A tryptophan on a β-strand of Cas2, a CRISPR-associated protein from Bacillaceae, sits at the centre of this binding site, with helices and the start of the chain around it. The binder is a 115-residue nanobody, numbered sequentially along its chain rather than by an antibody scheme. All structures and binding effects here are computed estimates that only experiments could confirm.

Target sequence: MEKLKSYLISYDLIGPNRDYDSVTEKIKSYGTWARPLESVWIIKSDDSATTIRDNVFSVMDSNDKLIVTGLTGEAAWQNLSPKLSEWLKENL

Starting nanobody: QVQLVESGGALVQPGGSLRLSCAASGFTISDYSARWYRQAPGKEREWVAGMNGLYGELSYEDSVKGRFTISRDDARNTVYLQMNSLKPEDTAVYYCNVQRGFSYWGQGTQVTVSS

This is the structural model for those sequences.
């Protein structure tokens, strides 16, 4: 049993491919994920931020932008679905 | 005691089908995200399929799309992987993983695809 860490992932696809499907598939491979905004994801993982960044960036163009940051648990949101809100309360 | 037990791995001919099972005890899997991984000899463990616990969405690695299906039976507390049109490159130990705050792994079940 391993305790999973919380990460926020966000990106801008700038390069000519703009392969949103490959990026979303890679993020979804983490299993425990939520997508509160169109290009903002929260995942649970025991991988490091560096490992997550390398994995996601492997399907992106060299000039695309990506951030992966750990979350401490404090959060606030507005106008998210009740189901997503419950998930955030439990998982952050 | 929390436990995941995979079963259903076997030797099968190319083009054949198998259904793997991942039975949970000590907790209710309906609240969890579920994933299947596989590891071939000399290779790193790779993700195969997933079921998101929040949205219920199914996702698959490109090489198995259209051939493999992940599903869950809440009454049996079991996650399945239906594998069709099996190929020699699908030969691996298959592992079940479930997650909710914590991550649990099964012991693995061997799938061998050979003529």
């Amino acid at each position: 049993m391993e305790k999973l860490k919380s990460y926020l992932i966000s990106y801008d696809l700038i390069g000519p491919n703009r392969d949103y499907d490959s990026v979303t598939e890679k993020i979804k491979s983490y299993g425990t994920w939520a997508r509160p905004l169109e290009s903002v994801w929260i995942i649970k993982s025991d991988d490091s931020a560096t490992t997550i960044r390398d994995n996601v960036f492997s399907v992106m163009d060299s000039n695309d932008k990506l951030i992966v940051t750990g979350l401490t648990g404090e959060a606030a949101w507005q106008n998210l679905s009740p189901k997503l809100s419950e998930w955030l309360k439990e998982n952050l | 005691q929390v436990q995941l037990v995979e079963s259903g791995g076997a030797l099968v001919q190319p083009g054949g089908s198998l259904r793997l099972s991942c039975a949970a005890s000590g907790f209710t899997i309906s609240d969890y995200s579920a994933r299947w991984y596989r590891q071939a000899p000399g290779k790193e463990r790779e993700w195969v399929a997933g079921m998101n616990g929040l949205y219920g969405e199914l996702s698959y690695e490109d090489s198995v799309k259209g051939r493999f299906t992940i599903s869950r039976d809440d009454a049996r507390n079991t996650v399945y992987l239906q594998m069709n049109s099996l190929k020699p490159e699908d030969t691996a130990v298959y592992y079940c993983n479930v997650q909710r705050g914590f991550s649990y792994w099964g012991q693995g079940t061997q799938v061998t695809v050979s003529s």

The nanobody's CDR2 loop lies over that tryptophan, W33, and reaches the target helix carrying K83 and W87. CDR1 meets the target's G31 and T32, while CDR3 runs along its first four residues. Each mutant is compared with the parent sequence, meaning the best design so far.

The first change is F102Y, in CDR3, where the phenylalanine rests against the target's M1, E2 and K3. It is predicted to be tolerated, and the parent sequence stays. Tyrosine keeps E2 and K3 but loses M1, and its hydroxyl brings no apparent benefit.

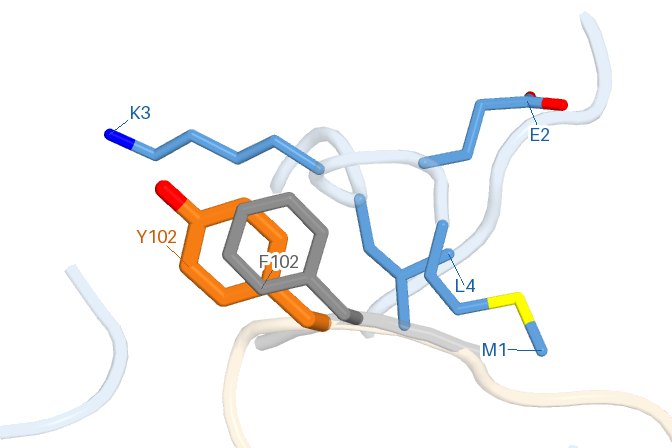
F102Y beside target M1, E2, K3 and L4, with the old side chain gray, the new one orange and the target's residues blue. The close-ups each come from a single predicted structure, whose polar contacts are dashed; the discussion ignores those that don't recur across predictions.

Y104H alters a CDR3 tyrosine whose only partner is the target's M1. The modelled interaction is about the same, so the change is not kept. Histidine also lies against M1, suggesting that a smaller ring can do this job.

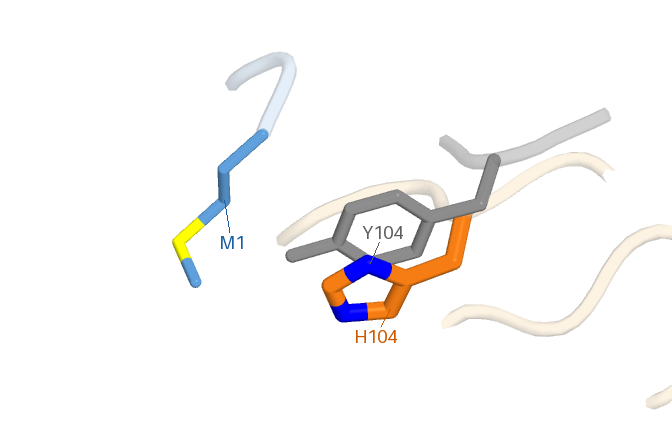
Y104H next to target M1.

In CDR2, L54V shortens a leucine that nestles among the target's A34, K83, L84 and W87, with a backbone hydrogen bond to K83. This mutant is expected to be a weaker binder. The model cannot place it reliably; valine may be too short, or too bulky near its backbone.

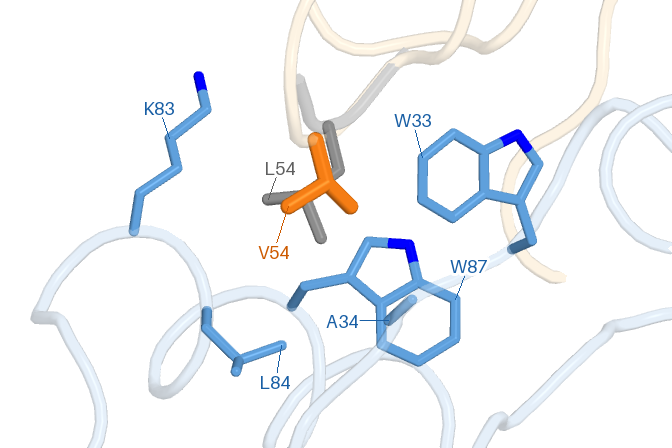
L54V among target W33, A34, K83, L84 and W87.

Next door, Y55V replaces a tyrosine that leans on the target's W33 and A34 and hydrogen-bonds to the backbone of target R35. The modelled interaction gets weaker, with no dependable binding geometry. Valine offers neither a broad ring nor a hydroxyl, and either loss could matter.

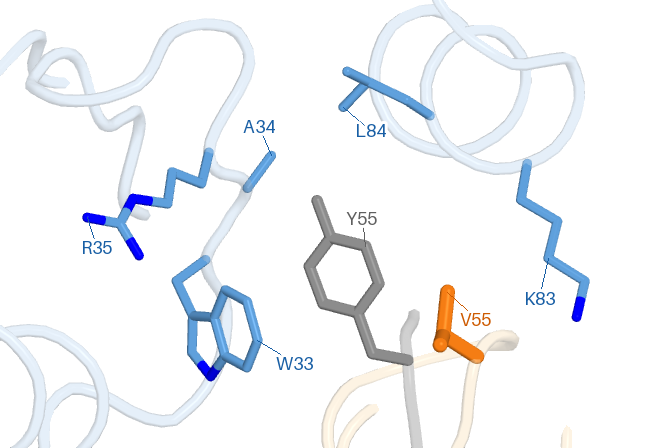
Y55V with target W33, A34, R35, K83 and L84.

L54I swaps the leucine beside the target's K83 and W87 for its isomer. The change is predicted to be damaging and leaves the placement uncertain. Since size is unchanged, shape is the likely problem: isoleucine, like valine, branches at the β-carbon, right beside the backbone.

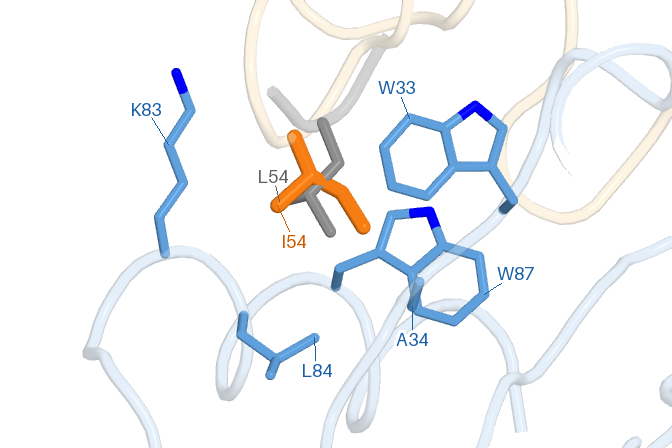
L54I among target W33, A34, K83, L84 and W87.

Y104R puts a positive charge in place of the ring on the target's M1. Predicted binding holds roughly level, and the parent sequence stands. Arginine still touches M1, perhaps because its flat guanidinium group can mimic a ring.

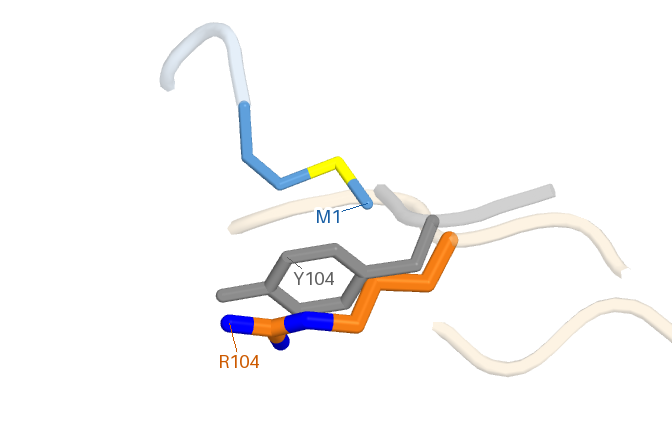
Y104R next to target M1.

Y104K replaces the same M1-contacting tyrosine with lysine. A weaker binder is expected, and no reliable arrangement emerges. Lysine shares arginine's charge but lacks a flat end, hinting that a broad face matters here.

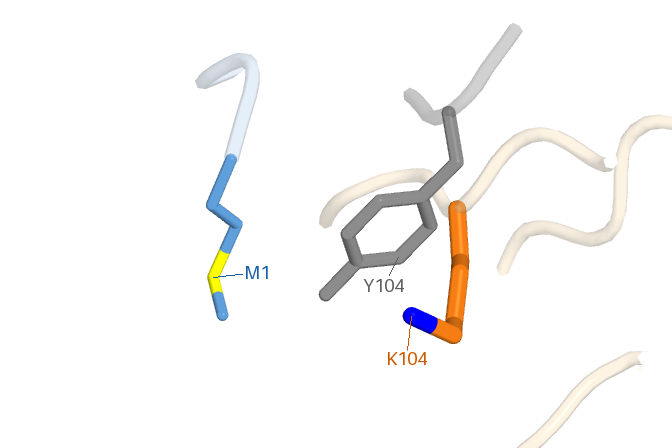
Y104K next to target M1.

L54E brings an acid to the leucine's place against target A34, K83, L84 and W87. The modelled interaction weakens, and the complex is poorly defined. K83 might offer a salt bridge, but a negative charge is plausibly unwelcome beside W87 and the target's own E86.

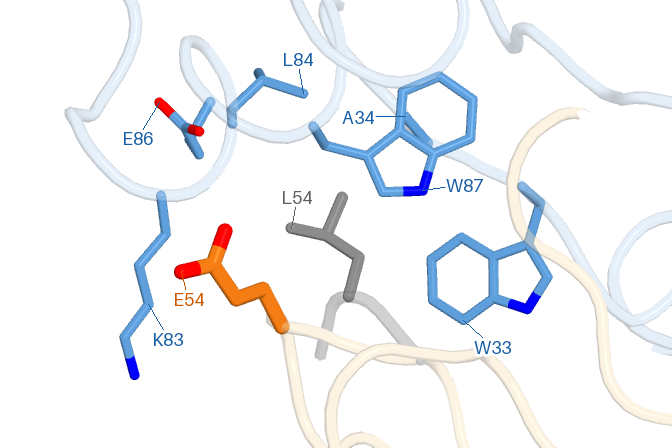
L54E with target W33, A34, K83, L84, E86 and W87.

R100K changes a CDR3 arginine that forms a salt bridge with the target's E90. It is predicted to be advantageous and becomes the parent sequence. Lysine only grazes the target's L4, T32, K44, E90 and N91, but elsewhere the binder's S33, W47 and S59 gain contact with target G31, E25 and K28, respectively. Giving up the salt bridge may let the nanobody settle more closely.

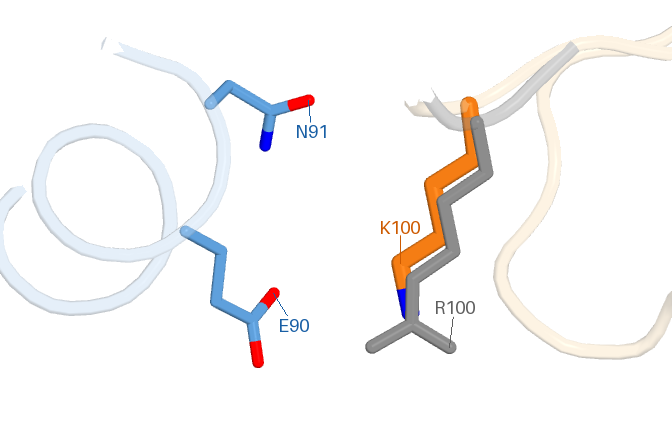
R100K near target E90 and N91.

N52Y enlarges a CDR2 asparagine that sits on the target's W33 and hydrogen-bonds to the backbone of G31 and W33. This mutant is expected to be a much weaker binder. Its placement is unresolved, but a bulky ring probably cannot fit where the small amide meets the backbone.

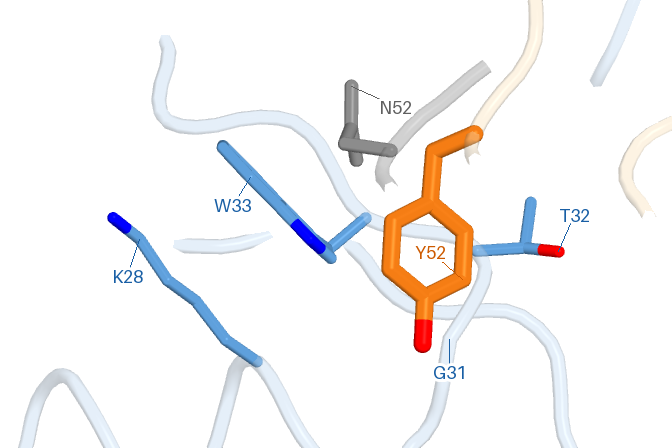
N52Y with target K28, G31, T32 and W33.

Y104D trades the tyrosine on the target's M1 for a short acid. The change is predicted to be severely damaging, with no trustworthy model of the complex. Aspartate offers M1 little surface and may also repel the target's E2.

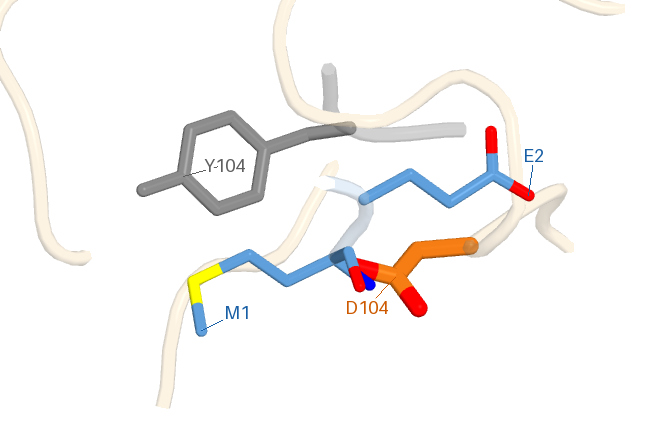
Y104D, laid onto the earlier design's pose, near target M1 and E2.

N52I substitutes a hydrophobic side chain for the asparagine bonded to the target's G31 and W33 backbone. The modelled interaction gets far weaker, and the geometry is again uncertain. Isoleucine is much closer to asparagine in size than tyrosine is, so the lost hydrogen bonding probably matters as well as fit.

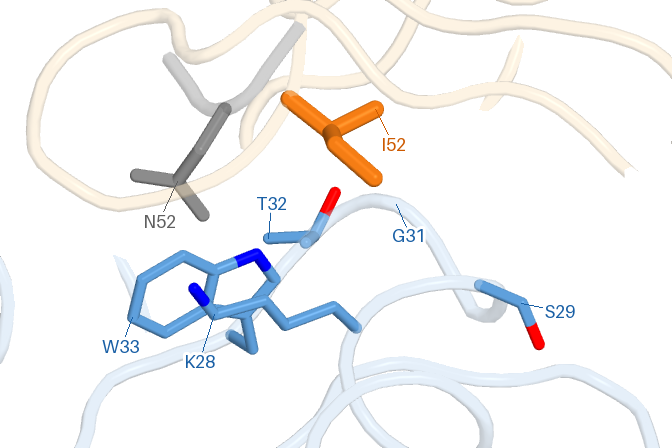
N52I with target K28, S29, G31, T32 and W33.

In CDR1, S33L replaces a serine tucked against the target's G31 and T32, hydrogen-bonded to the backbone of the first and to the second. A far weaker binder is expected, one the model cannot position reliably. Leucine removes the hydroxyl and likely crowds a close approach.

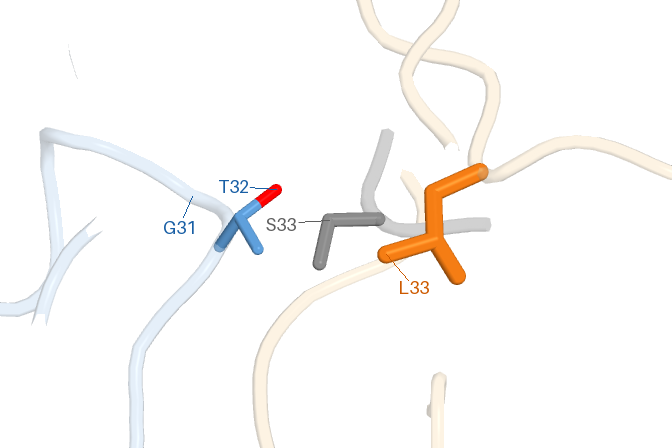
S33L beside target G31 and T32.

G101D adds a side chain to a CDR3 glycine whose backbone hydrogen-bonds to that of the target's L4. The modelled interaction gets stronger, and the change joins R100K in the parent sequence. Aspartate keeps that bond, contacts target K3 and forms a salt bridge with K44, although the binder's S103 loses its backbone bond to E2. An acid plausibly suits this spot between two lysines.

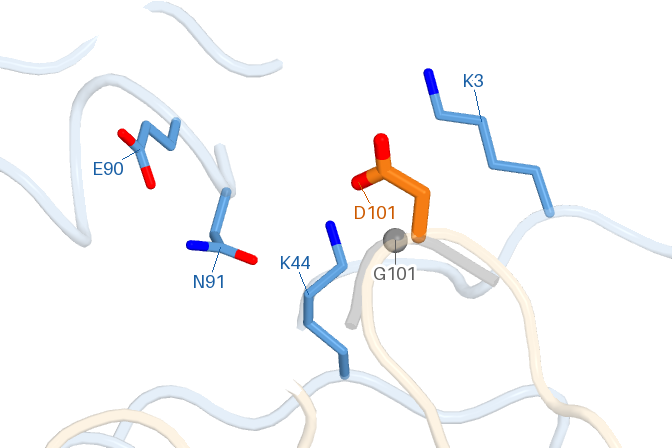
G101D with target K3, K44, E90 and N91.

L54H places a polar ring where leucine meets the target's A34, K83, L84 and W87. It is predicted to be advantageous and is carried forward. Histidine hydrogen-bonds to the K83 backbone and lies against K83, E86 and W87. The binder's Y55 shifts from W33 to K83, while its R35 and N52 lose bonds to the backbone of target Y30 and G31, respectively. Histidine may suit this partly polar helix surface because it avoids both β-branching and negative charge.

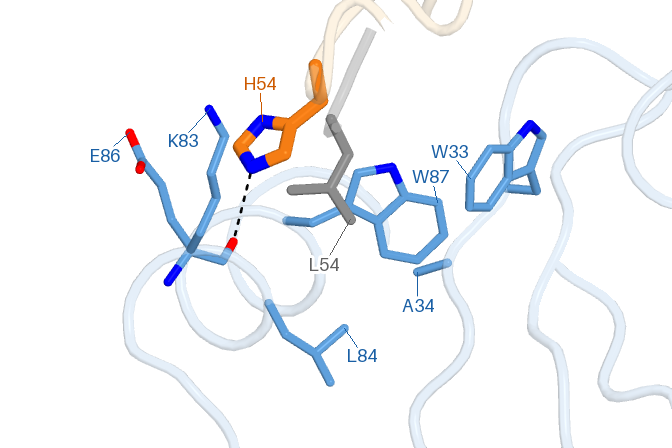
L54H among target W33, A34, K83, L84, E86 and W87.

D31G strips the side chain from a CDR1 aspartate that has no lasting contact with the target. This mutant is expected to be a stronger binder and becomes the parent sequence. Glycine makes no steady contact either, though the binder's Q99 picks up a hydrogen bond to the target's T32 backbone. The contacts do not really explain the gain; an indirect effect on loop shape is possible.

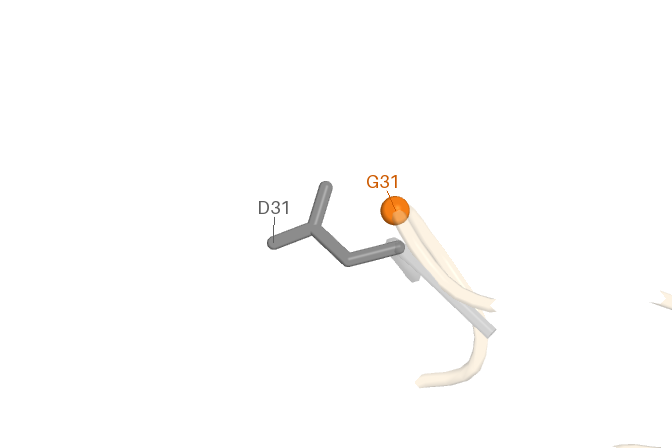
D31G, with no target residue close enough to be drawn.

The best design overall is D31G+L54H+R100K+G101D. It is predicted to bind far more strongly than the starting nanobody, and its interface is modelled with confidence.

Final nanobody: QVQLVESGGALVQPGGSLRLSCAASGFTISGYSARWYRQAPGKEREWVAGMNGHYGELSYEDSVKGRFTISRDDARNTVYLQMNSLKPEDTAVYYCNVQKDFSYWGQGTQVTVSS

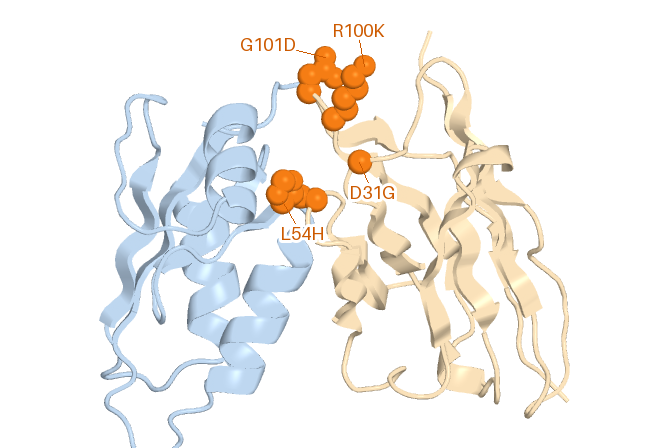
The final complex, with the target pale blue, the binder pale orange and side chains that differ from the start as orange spheres.

Against this target, the predictions favor small polar side chains at binder positions 33 and 52, where serine and asparagine hydrogen-bond to the stretch from G31 to W33. Larger or greasier replacements are strongly disfavored. The binder's R35 and Q99 also bond to target backbone, and its E57 and K65 pair with target K28 and E25, though none of these four was varied.

Toward the target's K83 and W87, the predictions favor histidine at binder position 54, followed by leucine, and disfavor β-branched residues and glutamate. At 55, tyrosine is preferred to valine. In CDR3, they favor lysine over arginine at 100 and aspartate at 101, whose backbone bond to L4 persists in the final model although its K44 salt bridge does not. Position 102 accepts phenylalanine or tyrosine, while 104 does best with a broad, flat side chain against M1, avoiding lysine and especially aspartate. Just off the interface, glycine is favored over aspartate at binder position 31.